Researcher: The target is a DUF7793 domain-containing protein from Arthrobacter.

Target sequence: MLEEVHSTFDVQLDDDGLMVLTLHRGLSVGAELAQQVVDRLFDLVGDRRVVMLLRIAGVRWATSEVQAVAQTFTPSIALAVLGDGPVDRVLANFFLRIFDDEDFARYFDDEAEARAWLAPHIQRLPLLEVDASVV

Starting binder: SFFPKLSPEEREAVIRMIKRMINILRDVVEEILDDTPSEREREEVREFGREILEFLLELLSELENQ

All the structures and binding changes here come from computation, not experiment.

The first variant changes the binder's E to L at position 41 and E to K at position 47, both in helix 2. E41 rests against the target's P86, while E47 has no lasting contact. What happens?

Modeller: Predicted affinity falls. The variant has no reliable bound pose, so neither mutation can be singled out.

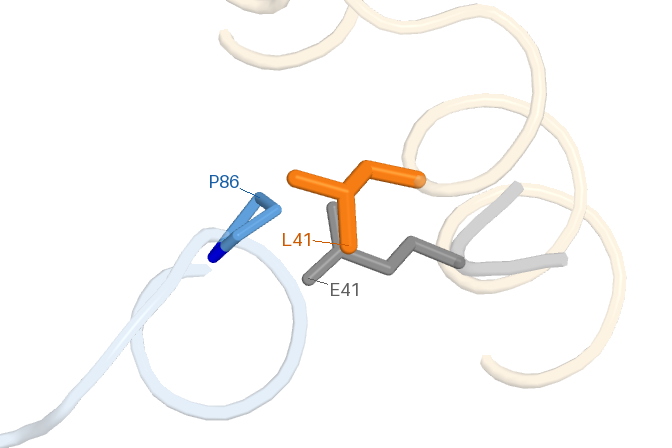
E to L at position 41 near the target's P86, with the old side chain gray, the new one orange and target residues blue. Dashes in these pictures mark polar contacts in a single prediction; the discussion ignores those that don't recur across predictions.

Researcher: What about I to R at position 24 and I to Y at position 32, in helix 1? I24 touches the target's R97 and I98, and I32 touches P86, R89 and V90.

Modeller: The pair is predicted to diminish binding greatly, and the placement becomes uncertain. Arginine may be repelled by R97, or tyrosine may be too bulky.

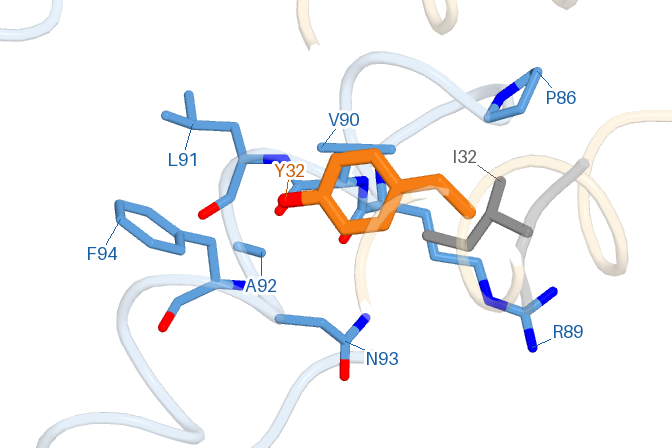
I to Y at position 32, laid onto the earlier design's pose, by target residues P86, R89 and V90.

Researcher: And V to E at position 29 with E to R at position 44? The old residues only graze the target's V90 and V87, respectively.

Modeller: Predicted affinity falls steeply. No dependable pose emerges, and such faint contacts do little to explain the loss.

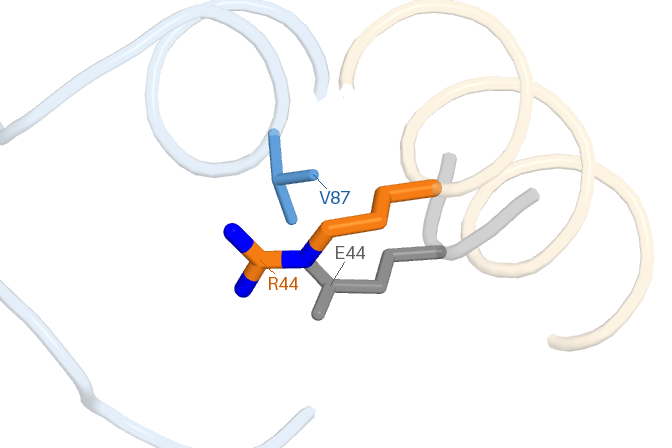
E to R at position 44 near the target's V87.

Researcher: Take D to Y at position 35 and F to Y at position 55. Neither old residue steadily touches the target.

Modeller: These are predicted to diminish binding. Y35 stays out of contact, Y55 reaches the target's T63, and the binder's I24 picks up F94. The added contacts leave the decline unexplained.

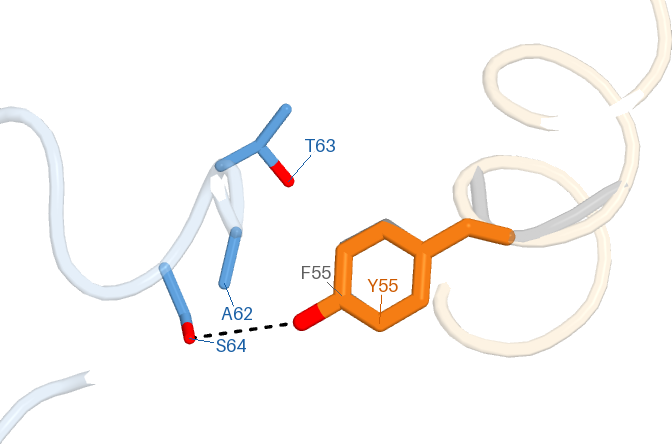
F to Y at position 55, with the old binder laid onto the new pose, by target residues A62, T63 and S64.

Researcher: How about E to R at position 51 and I to A at position 52? E51 forms a salt bridge with the target's R60, and I52 lies against F94.

Modeller: Predicted affinity falls a long way, with no trustworthy pose. Putting a positive charge by R60 or removing hydrophobic bulk by F94 could each be responsible.

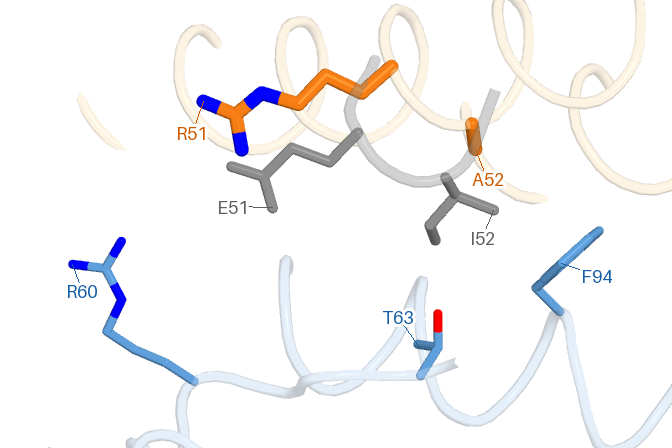
E to R at position 51 and I to A at position 52, with target residues R60, T63 and F94.

Researcher: Consider E to A at position 31 and T to Y at position 36. E31 makes a salt bridge with the target's R97, and T36, in the loop between the helices, touches P86.

Modeller: Together they are predicted to diminish binding, leaving the pose in doubt. Alanine cannot form that bridge, though the larger loop residue may also matter.

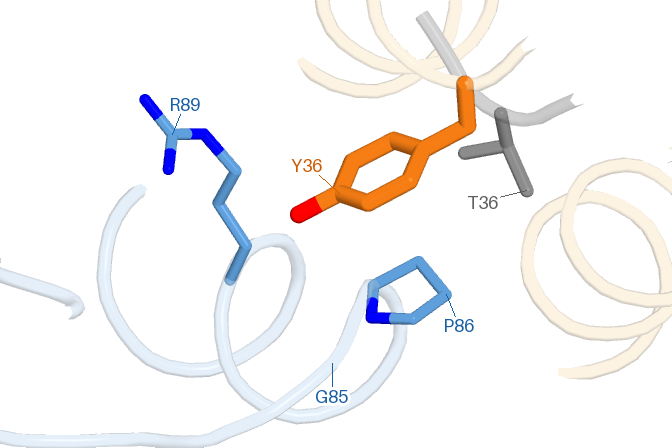
T to Y at position 36 near target residues G85, P86 and R89.

Researcher: What of L to I at position 25 with E to R at position 47? L25 sits against the target's F94, and E47 makes no regular contact.

Modeller: There is a large fall in predicted affinity and no clear pose. Isoleucine branches next to the backbone and may fit here less well than leucine, but the charge reversal could also contribute.

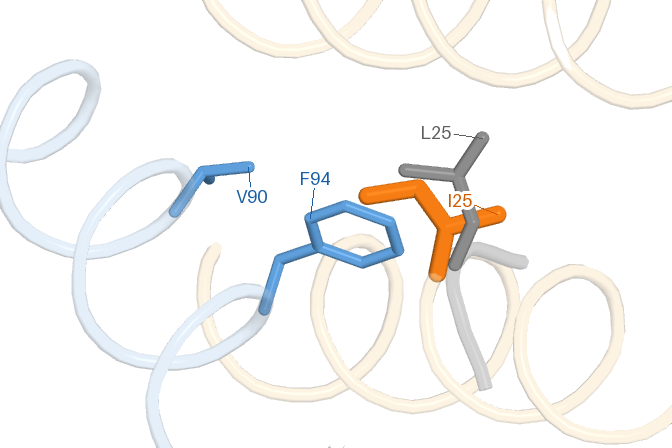
L to I at position 25 near target residues V90 and F94.

Researcher: And E to L at position 44 alone, where the glutamate just brushes the target's V87?

Modeller: It is predicted to diminish binding sharply, without a settled pose. Both variants replacing E44 fare poorly, so its negative charge may matter, although its contacts don't show how.

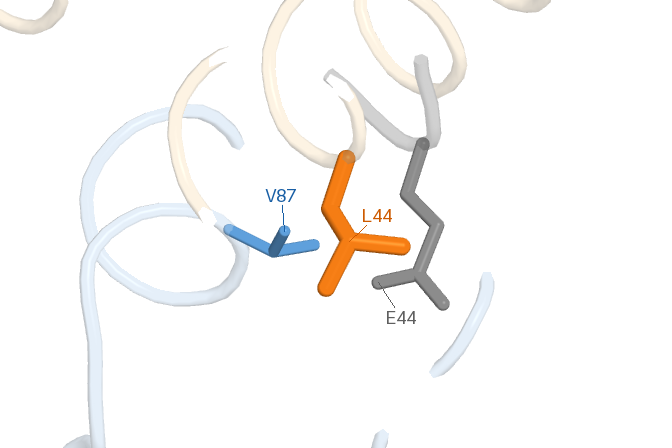
E to L at position 44 beside the target's V87.

Researcher: Now take I to V at position 32 and F to Y at position 48. I32 contacts the target's P86, R89 and V90, while F48 covers V87, V90 and L91.

Modeller: Predicted affinity rises greatly, and both mutations carry forward. The new residues keep those partners, and Y48 adds a hydrogen bond to the backbone of the target's R60. Its hydroxyl plausibly anchors the binder to that loop while the ring preserves hydrophobic packing, though V32 may share the credit.

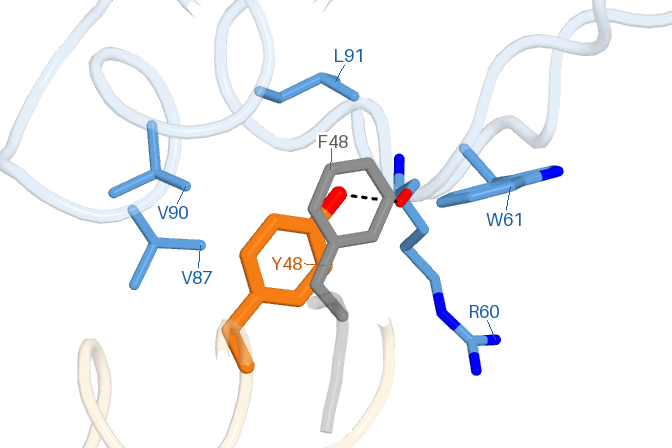
F to Y at position 48 among target residues R60, W61, V87, V90 and L91.

Researcher: From there, what about V to A at position 14 and I to V at position 24? V14 has no steady partner, and I24 now touches only the target's R97.

Modeller: The pair is predicted to boost binding and joins the best design so far. A14 remains out of contact, while V24 meets F94, R97 and I98, and the binder's I52 leaves F94. A smaller side chain may let helix 1 settle more snugly, but neither mutation is tested alone.

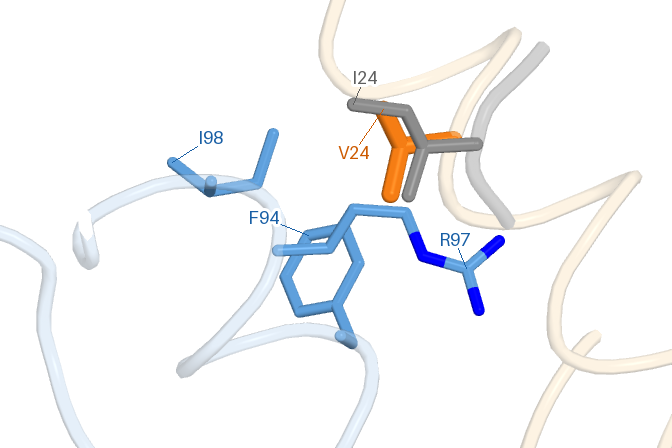
I to V at position 24 with target residues F94, R97 and I98.

Researcher: Suppose L goes to V at position 25 and E to I at position 31. L25 leans on the target's F94, and E31 pairs with R97.

Modeller: Predicted affinity falls heavily, and the binder cannot be placed with confidence. Valine offers less reach and isoleucine cannot make a salt bridge, so either could account for it.

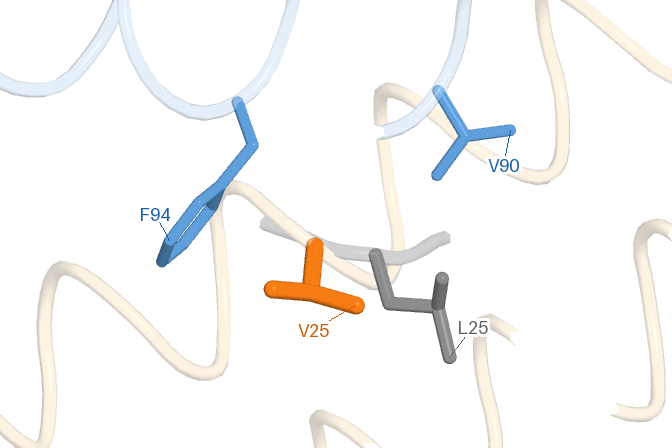
L to V at position 25 near target residues V90 and F94.

Researcher: What about Y to F at position 48 and I to F at position 52? Y48 hydrogen-bonds to the target's R60 backbone and touches R60, V87, V90 and L91. I52 now rests on W61.

Modeller: That combination is predicted to diminish binding. F48 keeps the hydrophobic partners but loses R60, and F52 trades W61 for T63, V66 and F94. The binder's V28 and D35 also lose R97 and R89, respectively. The missing hydroxyl is a likely cause, though the ring at 52 may contribute.

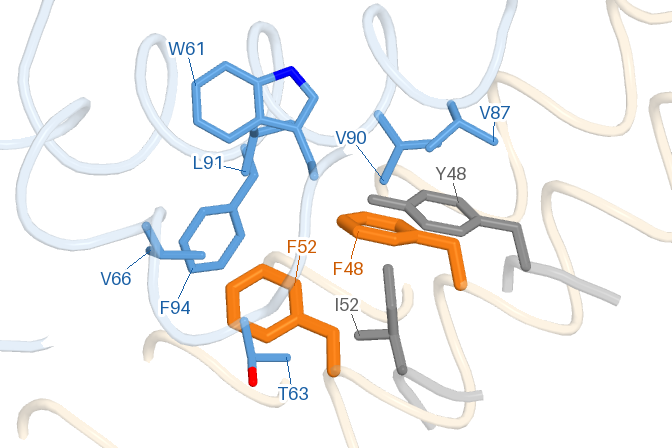
Y to F at position 48 and I to F at position 52, with target residues including W61, T63, V90 and F94.

Researcher: And M to R at position 17 with E to D at position 41? M17 has no persistent contact, and E41 touches the target's P86.

Modeller: Predicted affinity is essentially unchanged, so neither is kept. The binder's R17 finds no partner, and D41 still touches P86, suggesting that a shorter acidic side chain suffices there.

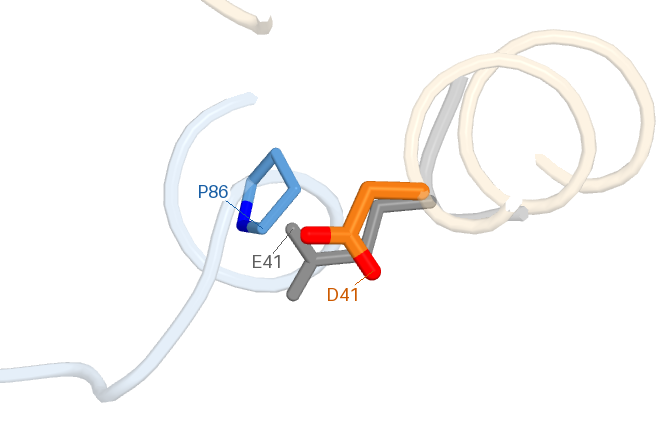
E to D at position 41 beside the target's P86.

Researcher: How does L to F at position 25 fare, with the leucine lying against the target's F94?

Modeller: Predicted affinity rises, making this the best design so far. F25 spans V90 and F94, and the binder's V28 gains F94, although D35 loses R89 and Y48 loses L91. The broad ring probably covers this hydrophobic patch more fully than leucine, isoleucine or valine can.

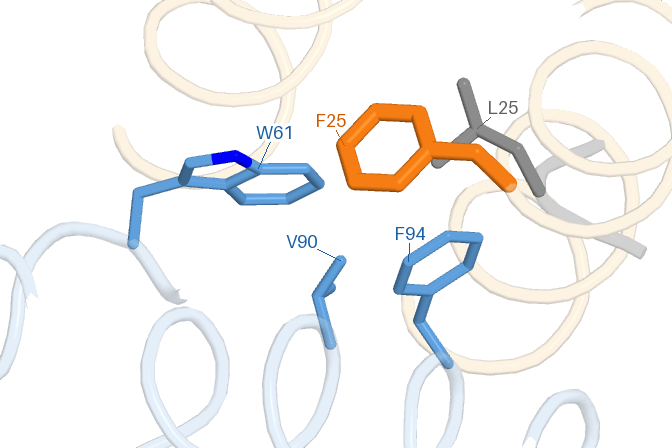
L to F at position 25 with target residues W61, V90 and F94.

Researcher: Take V to I at position 29 and I to Y at position 52. V29 skims the target's V90, and I52 contacts W61.

Modeller: They are predicted to diminish binding substantially. I29 now rests on V90 and Y52 switches to F94, but the binder's V28 loses F94 and Y48 loses its hydrogen bond. The added bulk may nudge the helices out of position.

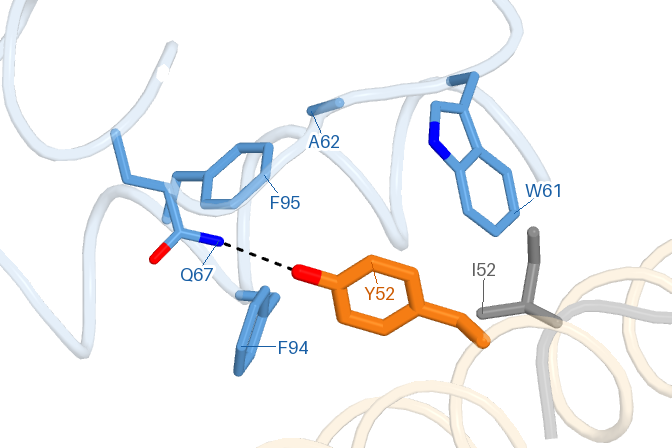
I to Y at position 52 near target residues W61, F94 and F95.

Researcher: What about V to M at position 24 and V to A at position 28? Both valines touch the target's F94 and R97, with V24 also on I98 and V28 on V90 and N93.

Modeller: Predicted affinity falls markedly. M24 loses I98, and A28 keeps only N93 and F94. The binder's R20 also leaves I98, while its M21 and L56 gain S64 and W61. Methionine may be too long, or alanine too small, to hold helix 1 in place.

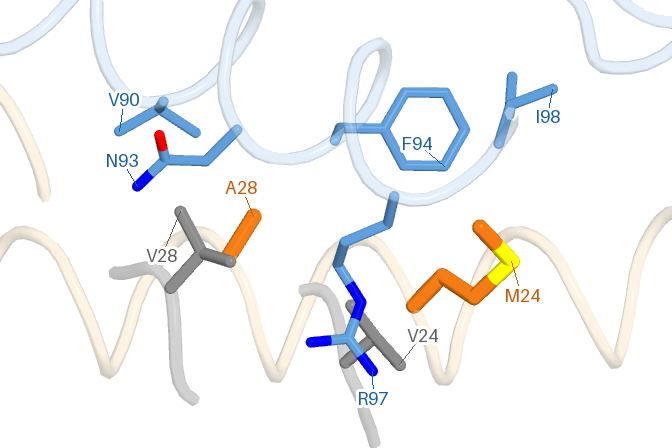
V to M at position 24 and V to A at position 28, with target residues V90, N93, F94, R97 and I98.

Researcher: And I to W at position 52 alone, replacing the isoleucine against the target's W61?

Modeller: A large fall in affinity is predicted. W52 reaches T63, V66, F94 and F95, but the binder's V24 and V28 lose F94, and Y48's hydrogen bond disappears. As with the other aromatics here, the ring seems to claim F94 at the expense of contacts elsewhere.

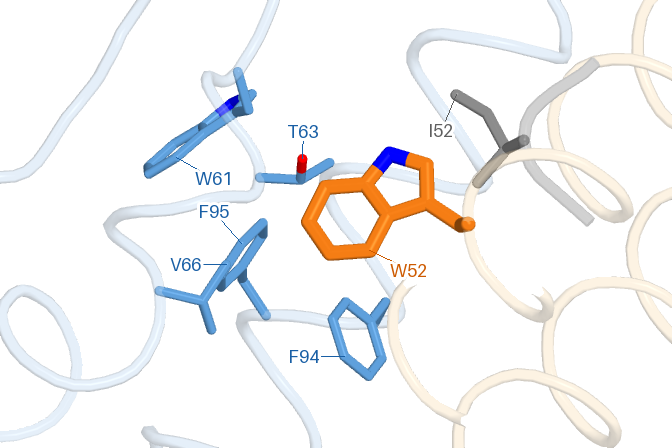
I to W at position 52 among target residues W61, T63, V66, F94 and F95.

Researcher: Which design comes out best overall?

Modeller: The one combining A14, V24, F25, V32 and Y48. Its predicted affinity is far above the starting binder's, with a confidently modelled interface.

Final binder: SFFPKLSPEEREAAIRMIKRMINVFRDVVEEVLDDTPSEREREEVREYGREILEFLLELLSELENQ

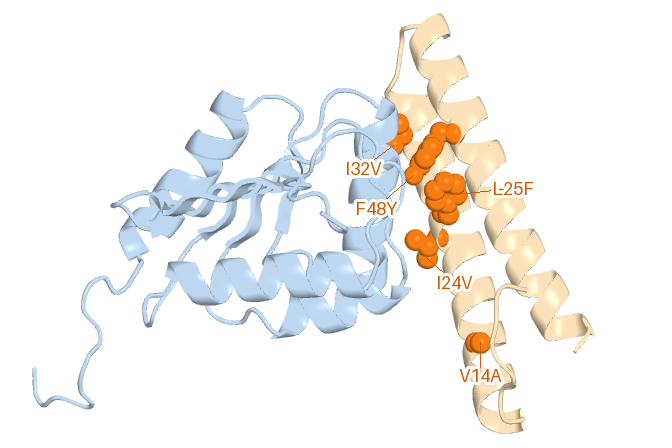
The final complex, with the target pale blue, the binder pale orange and side chains that differ from the start as orange spheres.

Researcher: What does this target want from a binder?

Modeller: The predictions favor hydrophobic coverage of the target helix running from P86 to I98. On the binder's helix 1, that means compact valines at 24, 28 and 32, with phenylalanine at 25 across V90 and F94. R20 and M21 cover I98 and F94, while T36, V45 and an acidic residue at 41 meet P86.

They also favor two polar anchors: glutamate at 31 paired with the target's R97, and tyrosine at 48 bonded to the R60 backbone. Position 52 suits a medium aliphatic side chain such as isoleucine, resting on W61.

Avoid aromatics at 52 and replacing E44. Evidence from paired mutations also cautions against isoleucine or valine at 25, alanine at 28 or 52, losing E31, and positive charges at 24, 47 or 51. Extra contacts are not favored when they displace those already holding the helices in place.